The target was a putative zinc ribbon domain-containing protein, possibly a single domain of it. The binding site combined a loop region carrying acidic and hydrophobic side chains with neighbouring helices that were also rich in acidic residues.

Target sequence: MEKICQSCGMPMHTTDLMGIDANGYKNEDYCIYCYEEGEFIQDCTMEEMIEHCADFVDEFNKEKTEPITRDQAIALMEAQFPTLKRWR

The binder was an antibody Fv with this starting sequence: VH: EVQLVESGAEVKKPGSSVKVSCKASGDTFNNYIISWVRQAPGQGLEWMGGILPVAGDDNYAQKFQGRVTITADESTSTAYMELSSLRSEDTAVYYCARRRRRQEGETRPVHALAVWGQGTTVTVSS VL: QSALTQPASVSGSLGQSVTISCTGSSRYIGDSNKVSWYQQHPGKAPNLMIYDSTRLSGVSNRFSGSKSGNTASLTISGLQAEDEADYYCSSSRFRSPYVFGGGTKLTVL

Modelled complex:
């Protein structure tokens, strides 16, 4: 089962993409870009995280047969992010 | 503690390229972003880009997009920065830098550039 | 221009205090951003002094950092000759793009 980062929505295809807890263990909830040594790397709002992730829509689209626009990506994240553990 | 050792000074002609290496000492290379920061003579610090070695994920300042390539080799614990189409204004000291693990007595992690190489002077002369 | 604005220079007399400001938009210095301060002596690599108002190990308690609104401040008390250096503020964004202020030269009179 593929894990999804509960902060930025990024798929974590391998354990190398998982963040690290304060005790040095892999965290299955948050990715390496969001979470390090038991804390979020940046304290941001959900809206700020969505804007950050929208800057990477072109990277996201490389894996898709049906690419989406930045505005479409924002709309999808606005629907998804409130369900993630970090933003509940 | 992790240390960063950079390659030696370079003298280059305009239009050429330079590739600076940054070797990390220790086993914890692949999980930390290595950043490249330059400083022209008498000028301030300028972030150029960085790479997360384990993911191969590189990112660049807009100013350097298209001229800089940052790579990492996990097997040698070494990051590289290559700057192409060199001009005289690229004369600068080039630093690699990264964050470090929380140290004893610290209640929170430090998410800033705590570890720096000694810098590599690149001189571009016509 | 730099996304973070610092005065080009500040000065103070031995034993006195100085404050160096660092101002940016809320994108770079907002409630959720962590501001860092680096000291750089001539010919040396920058040295991280302060992260989010916390002094790094080995940094004198004469150095303190604070943030209010969109302005971060580095205060150096009990000025000593060795404090004469360049000082940079910095913040970072998601996936580690860093921004630096333009730097402040501190002169100890």

Residues are numbered sequentially along each chain, not by an antibody scheme, and binder residues are marked VH or VL. All structures and outcomes here were computed predictions, and none was tested experimentally.

In the starting model, VH Arg99 and VH Arg102 of CDR-H3 faced the acidic loop around target Glu36 and Glu37. CDR-H2 lay against target Asp16, Ile32 and Tyr33, while CDR-L3 reached from Tyr33 to the helical surface bearing Met49, His52 and Phe56.

## Variant 1: VH Ala55Ile

The VH Ala55Ile variant's predicted affinity probably stayed level with that of the starting design, which remained the running best. In CDR-H2, alanine had only grazed target Leu17 and Tyr33, whereas isoleucine packed against both and against Asp16. There seemed to be room for a larger side chain, but little reward for it.

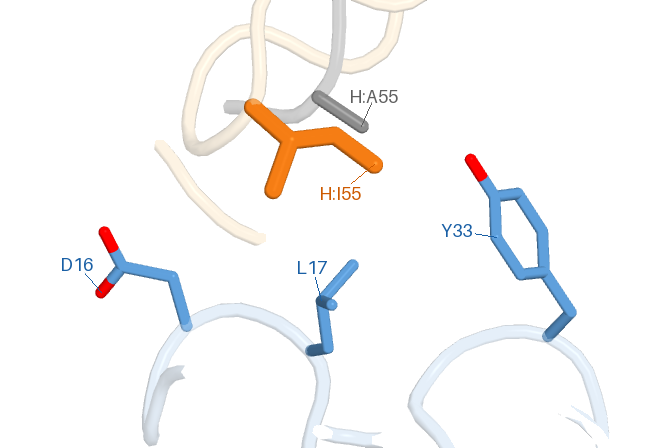
VH Ala55Ile, with the old side chain in gray, the new one in orange, and target Asp16, Leu17 and Tyr33 in blue. Only one of the repeated predictions is pictured each time, with dashes for its possible hydrogen bonds; some don't hold up in repeat predictions, and the text doesn't count them.

## Variant 2: VL Arg95Phe

The VL Arg95Phe variant was modelled as a weaker binder than the running best. This CDR-L3 arginine had rested against target Tyr33 and Phe56 and formed a salt bridge with Glu59. The variant could not be placed reliably, so it was only an inference that a rigid, neutral ring replaced the long, charged side chain poorly.

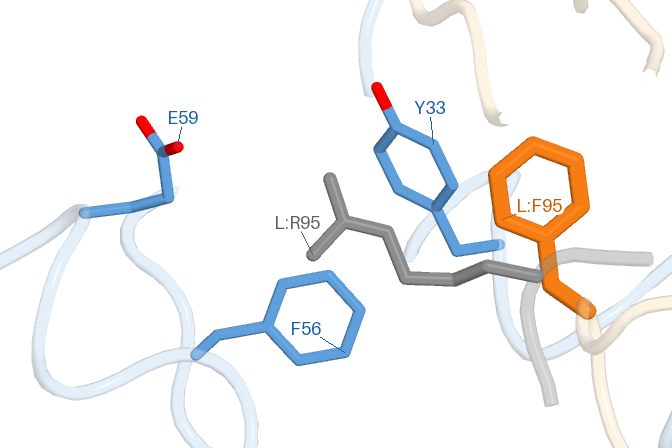
VL Arg95Phe beside target Tyr33, Phe56 and Glu59.

## Variant 3: VH Arg99Lys/VL Ser92Ala

Our model estimated that VH Arg99Lys/VL Ser92Ala left binding about unchanged, and the pair was not kept. VH Arg99 had formed salt bridges with target Glu36 and Glu37, and lysine retained the one to Glu36. In CDR-L3, VL Ser92 had scarcely met target Gln42, while alanine made a backbone hydrogen bond to it. The substitutions may each have been neutral or may have offset one another.

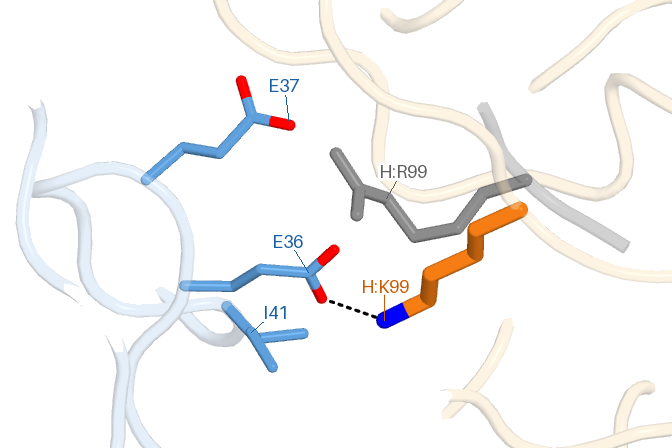
VH Arg99Lys with target Glu36, Glu37 and Ile41.

## Variant 4: VH Arg108His/VH Pro109Ser

VH Arg108His/VH Pro109Ser, compared with the running best, was predicted to enhance affinity for the target. In CDR-H3, VH Arg108 had only brushed target Glu39, whereas histidine hydrogen-bonded to it. VH Pro109 had lain against target Glu37 and Glu39; serine hydrogen-bonded to both and added a backbone hydrogen bond to Glu39. Elsewhere, VH Arg102 gained a salt bridge with target Glu39, and VL Phe94 gained contact with target Cys44.

Serine has a hydroxyl and a backbone NH, both absent from proline, which plausibly suited this acidic loop. Neither substitution was tried alone, so the credit went to the pair, which was carried forward in the new running best.

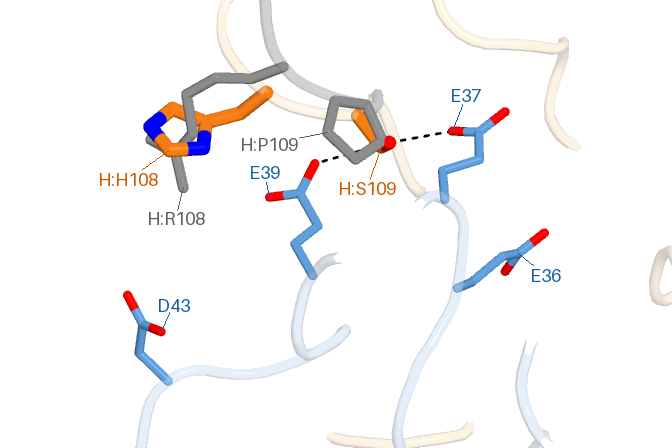
VH Arg108His/VH Pro109Ser with target Glu36, Glu37, Glu39 and Asp43.

## Variant 5: VL Arg95Leu

In this model, VL Arg95Leu appeared to leave the binder worse at binding the target. In the running best, the arginine now lay against target Tyr33 without its salt bridge to Glu59, so loss of that bridge could not readily explain the result. Leucine gave no dependable pose, but hydrophobic bulk alone seemed insufficient here.

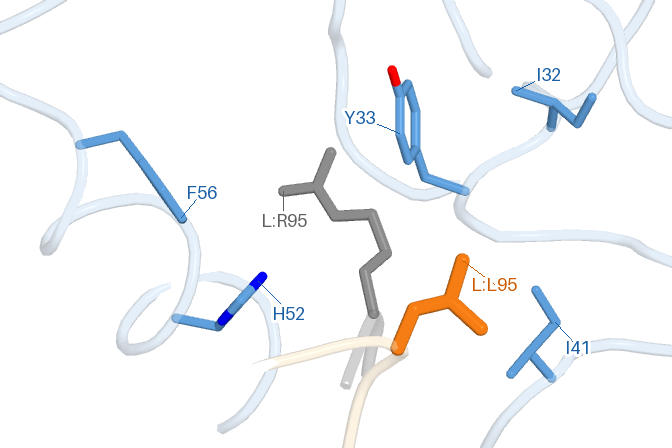
VL Arg95Leu among target Ile32, Tyr33, Ile41, His52 and Phe56.

## Variant 6: VH Val54His/VH His108Lys

It seemed from the prediction that the VH Val54His/VH His108Lys variant bound far less strongly than the running best. VH Val54 in CDR-H2 had packed against target Asp16, and VH His108 had hydrogen-bonded to target Glu39. Both new side chains could in principle pair with carboxylates, but the variant's placement was uncertain and the loss could not be assigned to either.

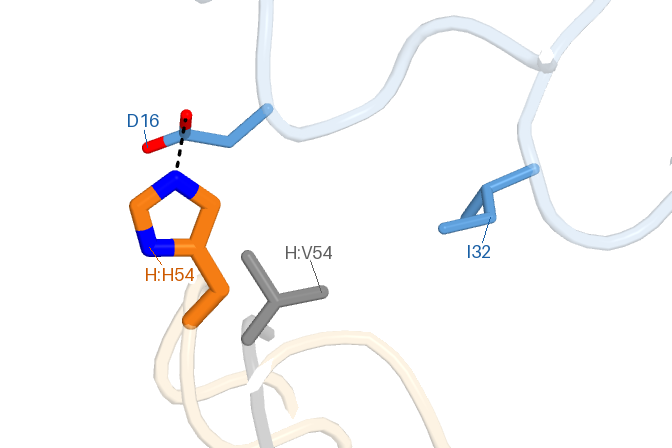
VH Val54His near target Asp16 and Ile32.

## Variant 7: VH Arg99Asn

The VH Arg99Asn variant's computed affinity probably sank far below that of the running best. Arginine had formed salt bridges with target Glu36 and Glu37, and the variant yielded no trustworthy complex. Asparagine is shorter and neutral. Since lysine had been tolerated in variant 3, this position likely needed reach and positive charge.

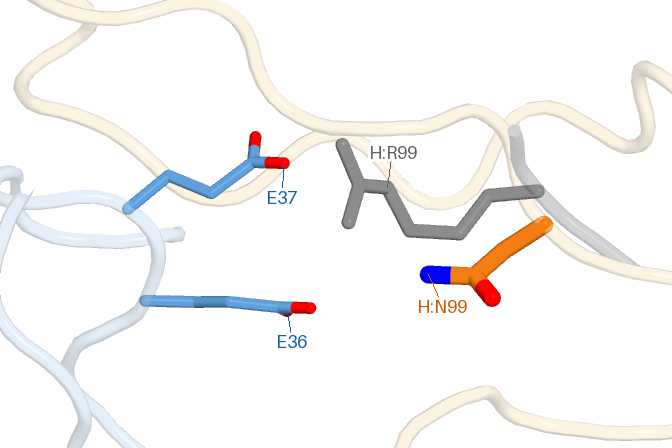
VH Arg99Asn laid onto the earlier design's pose, with target Glu36 and Glu37.

## Variant 8: VH Arg99Glu/VL Arg93Lys

The VH Arg99Glu/VL Arg93Lys variant was predicted to be a much weaker binder than the running best. VH Arg99 had paired with target Glu36 and Glu37, and VL Arg93 in CDR-L3 with target Glu48; the new contacts could not be established. Glutamate would be expected to repel the acidic loop, consistent with variant 7, although the milder VL substitution might also have contributed.

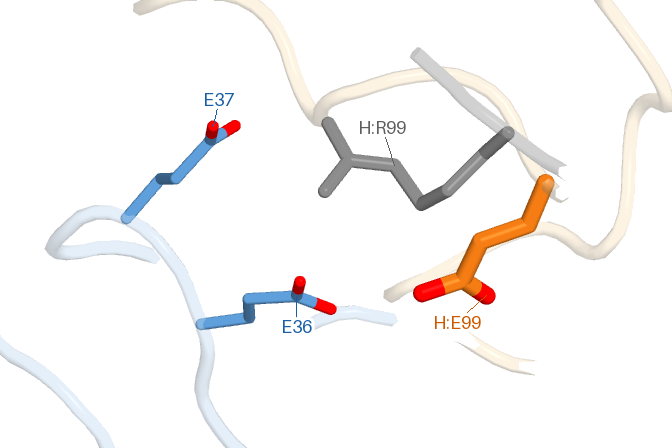
VH Arg99Glu superimposed on the earlier design's pose, beside target Glu36 and Glu37.

## Variant 9: VL Phe94His

Our model estimated that VL Phe94His diminished binding. This CDR-L3 phenylalanine had nestled against target Gln42, Cys44, Met49 and His52, with a backbone hydrogen bond to Gln42. Histidine's position was unresolved, but its smaller, more polar ring may have covered this partly hydrophobic patch less well.

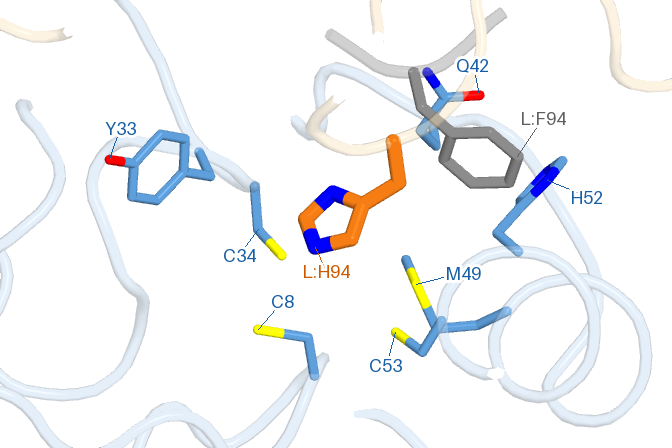
VL Phe94His among target Cys8, Tyr33, Cys34, Gln42, Met49, His52 and Cys53.

## Variant 10: VL Arg95Gly

VL Arg95Gly, compared with the running best, was predicted to reduce affinity for the target. Glycine removed the side chain that had lain against target Tyr33 and may also have loosened CDR-L3. With no reliable model of the complex, these effects could not be separated.

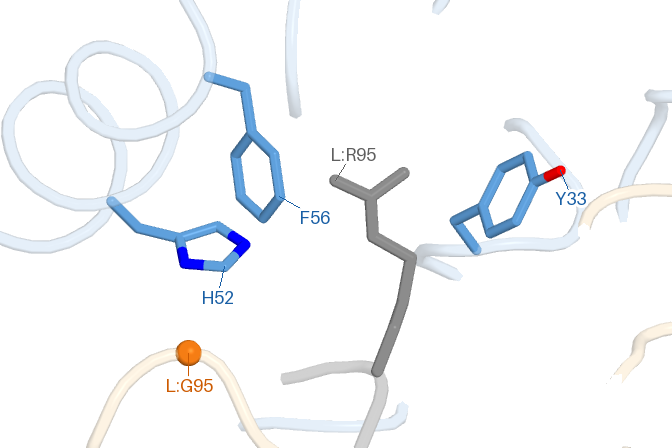
VL Arg95Gly laid onto the earlier design's pose, with target Tyr33, His52 and Phe56.

## Variant 11: VL Phe94Tyr/VL Arg95Leu

In this model, VL Phe94Tyr/VL Arg95Leu appeared to leave the binder far worse at binding the target. VL Phe94 had contacted target Gln42, Cys44, Met49 and His52, and VL Arg95 had contacted target Tyr33. Neither replacement could be positioned with confidence. Leucine had already been unfavorable alone, but the larger loss here did not establish how tyrosine would behave by itself.

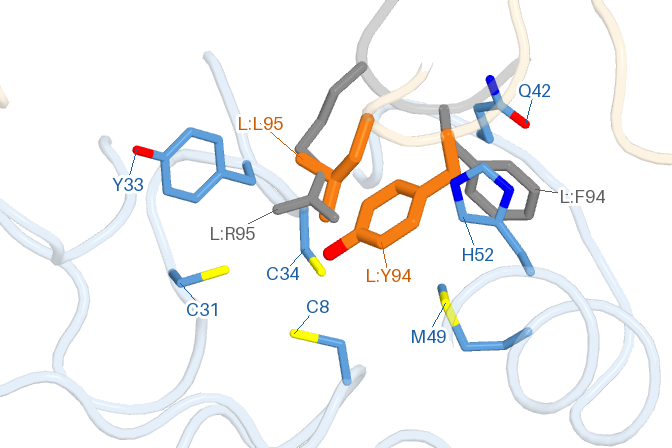
VL Phe94Tyr/VL Arg95Leu with target Cys8, Cys31, Tyr33, Cys34, Gln42, Met49 and His52.

## Variant 12: VH Ser109Arg

It seemed that the VH Ser109Arg variant, as modelled, bound much less strongly than the running best. Serine had hydrogen-bonded to target Glu37 and Glu39, and no convincing pose emerged with arginine. Despite its complementary charge, arginine was perhaps too large for a place that had accommodated compact proline and serine.

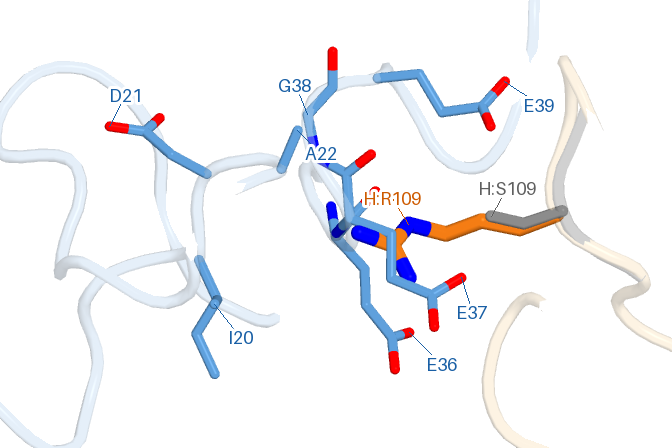
VH Ser109Arg overlaid on the earlier design's pose, near target Ile20 to Ala22 and Glu36 to Glu39.

## Variant 13: VL Phe94Tyr

The VL Phe94Tyr variant's predicted affinity probably rose above that of the running best. Phenylalanine had contacted target Gln42, Cys44, Met49 and His52. Tyrosine settled against target Cys8, Tyr33, His52, Cys53 and Phe56, without the backbone hydrogen bond to Gln42. In CDR-L1, VL Ser32 exchanged its own backbone hydrogen bond to target Gln42 for packing against Cys44. VL Arg27 gained a salt bridge with target Glu51, though it also approached the like-charged target Arg70.

A large aromatic ring seemed to suit this patch of aromatic and sulfur-containing residues, although no hydrogen bond accounted for the hydroxyl's benefit. The contrast with variant 11 suggested that the gain depended on the neighbouring VL Arg95. This variant became the running best.

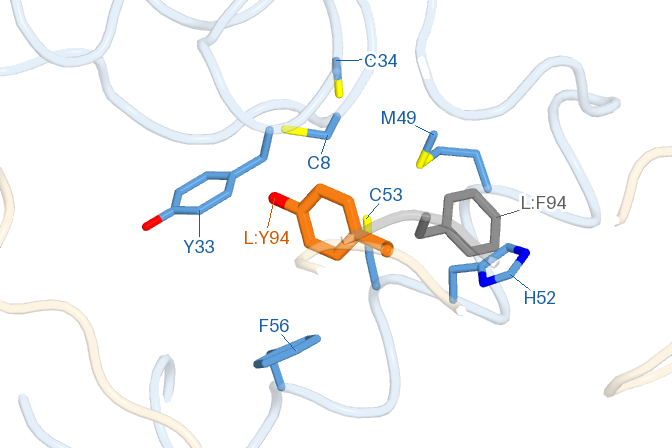
VL Phe94Tyr among target Cys8, Tyr33, Cys34, Met49, His52, Cys53 and Phe56.

## Variant 14: VH Arg102Lys/VL Arg27Ser

The VH Arg102Lys/VL Arg27Ser variant was computed to be a far weaker binder than the running best. At VH 102, lysine kept the salt bridge with target Glu39 and the hydrogen bond from its own backbone to Glu37, but lost arginine's hydrogen bond to the Glu37 backbone. VL Arg27 had paired with target Glu51 and Asp55, near Arg70, whereas serine made no lasting contact.

VH His108 also lost its hydrogen bond to target Glu39, and VL Arg93 lost one to the backbone of target Glu51 while moving clear of Arg70. Relief of repulsion apparently did not repay these losses, and neither substitution could be blamed alone.

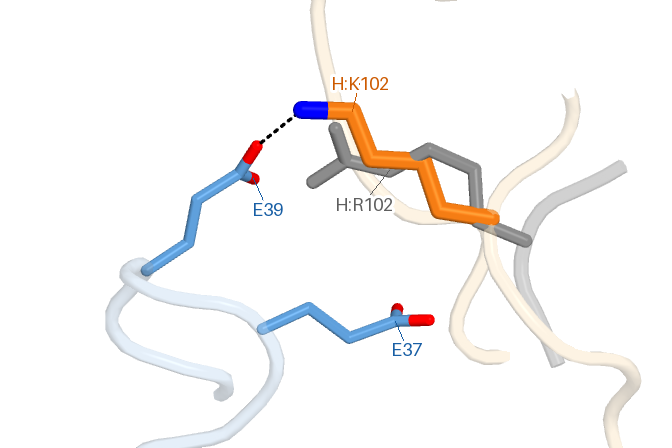
VH Arg102Lys beside target Glu37 and Glu39.

## Variant 15: VH Arg102Lys/VL Arg93Leu

Our model estimated that VH Arg102Lys/VL Arg93Leu greatly diminished binding. VH Arg102 had held target Glu37 and Glu39. VL Arg93, though near target Arg70, had paired with Asp55, lain against His52 and hydrogen-bonded to the Glu51 backbone. The variant's contacts were uncertain, but a leucine side chain could supply neither polar interaction. VH Arg102Lys, shared with variant 14, was also suspect, though never isolated.

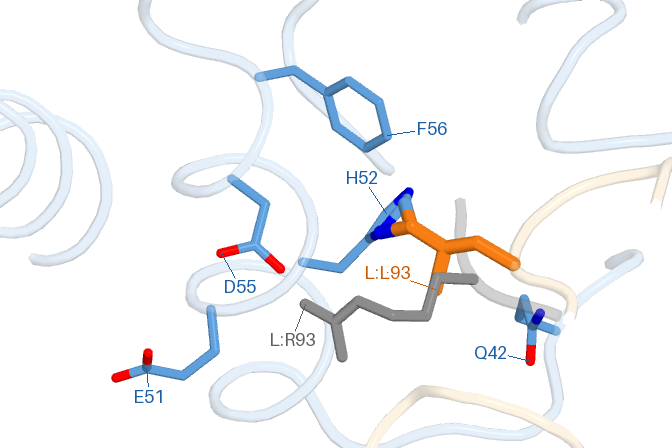
VL Arg93Leu with target Gln42, Glu51, His52, Asp55 and Phe56.

## Variant 16: VL Arg95Phe

VL Arg95Phe, now placed beside VL Tyr94, was predicted to reduce affinity sharply compared with the running best. In this background the arginine again lay against target Tyr33 and Phe56 and paired with Glu59. Phenylalanine gave no reliable pose, as in variant 2. Arginine's combination of length, flexibility and charge seemed hard to replace.

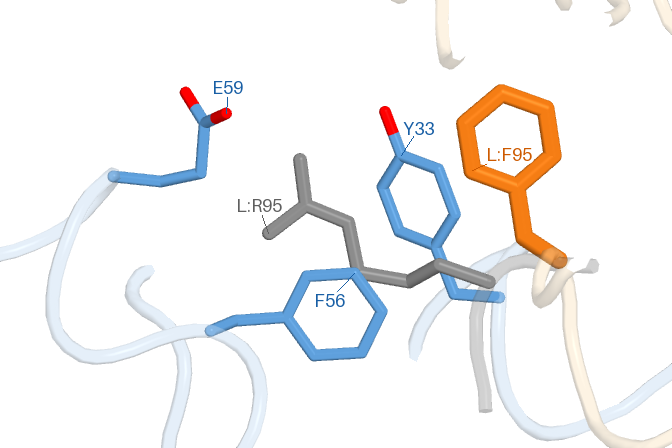
VL Arg95Phe near target Tyr33, Phe56 and Glu59.

## Variant 17: VH Asn31Arg

In this model, VH Asn31Arg appeared to leave the binder better at binding the target. The CDR-H1 asparagine had hardly reached target Ile20 and Ile32. Arginine packed against both, hydrogen-bonded to the backbones of target Asp16 and Met18, and formed a salt bridge with Glu36.

Its aliphatic stem and charged tip plausibly matched this mixed surface. That apparently outweighed the loss of the salt bridge from VH Arg99 to target Glu36 and of the hydrogen bond from VH Arg102 to the target Glu37 backbone. The substitution was kept.

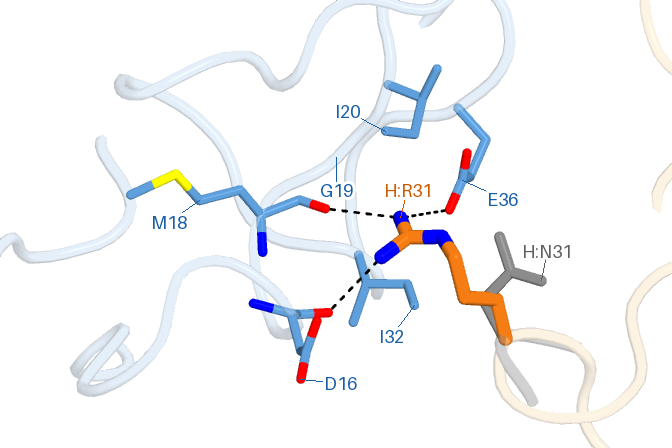
VH Asn31Arg with target Asp16, Met18, Gly19, Ile20, Ile32 and Glu36.

## The resulting design

The best design overall carried VH Asn31Arg/VH Arg108His/VH Pro109Ser/VL Phe94Tyr. It was predicted to bind far better than the start, and its interface was modelled with confidence.

Final sequence: VH: EVQLVESGAEVKKPGSSVKVSCKASGDTFNRYIISWVRQAPGQGLEWMGGILPVAGDDNYAQKFQGRVTITADESTSTAYMELSSLRSEDTAVYYCARRRRRQEGETHSVHALAVWGQGTTVTVSS VL: QSALTQPASVSGSLGQSVTISCTGSSRYIGDSNKVSWYQQHPGKAPNLMIYDSTRLSGVSNRFSGSKSGNTASLTISGLQAEDEADYYCSSSRYRSPYVFGGGTKLTVL

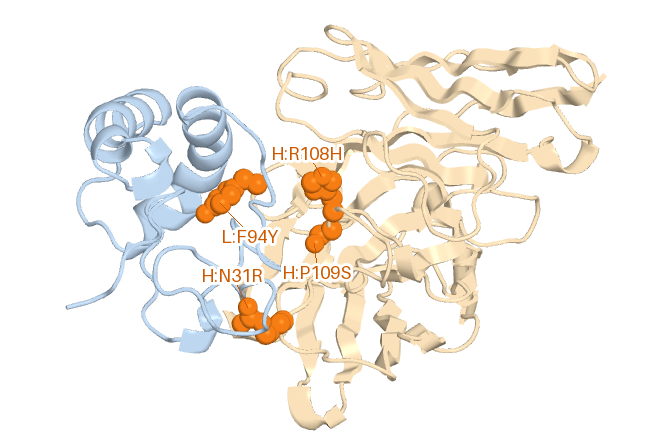
The whole final complex, with the target in pale blue, the binder in pale orange and side chains that differ from the start as orange spheres.

Around the target's Glu36, Glu37 and Glu39, the predictions favored long, positive side chains at VH 31, 99 and 102, all arginine in the best design, together with the hydrogen-bonding pair VH His108 and VH Ser109. On the patch around target Tyr33, His52 and Phe56, they favored tyrosine at VL 94 beside arginine at VL 95. Arginines at VL 27 and 93 paired with the target's acidic helix, although their replacements were only tested alongside other substitutions. VH Leu52 and VH Val54 supplied nonpolar packing, while extra bulk at VH 55 brought no clear gain.

The predictions argued against a short neutral or an acidic residue at VH 99, histidine at VL 94, and phenylalanine, leucine or glycine at VL 95. They also disfavored arginine at VH 109: even on this acidic target, added positive charge appeared to help only where the side chain fitted.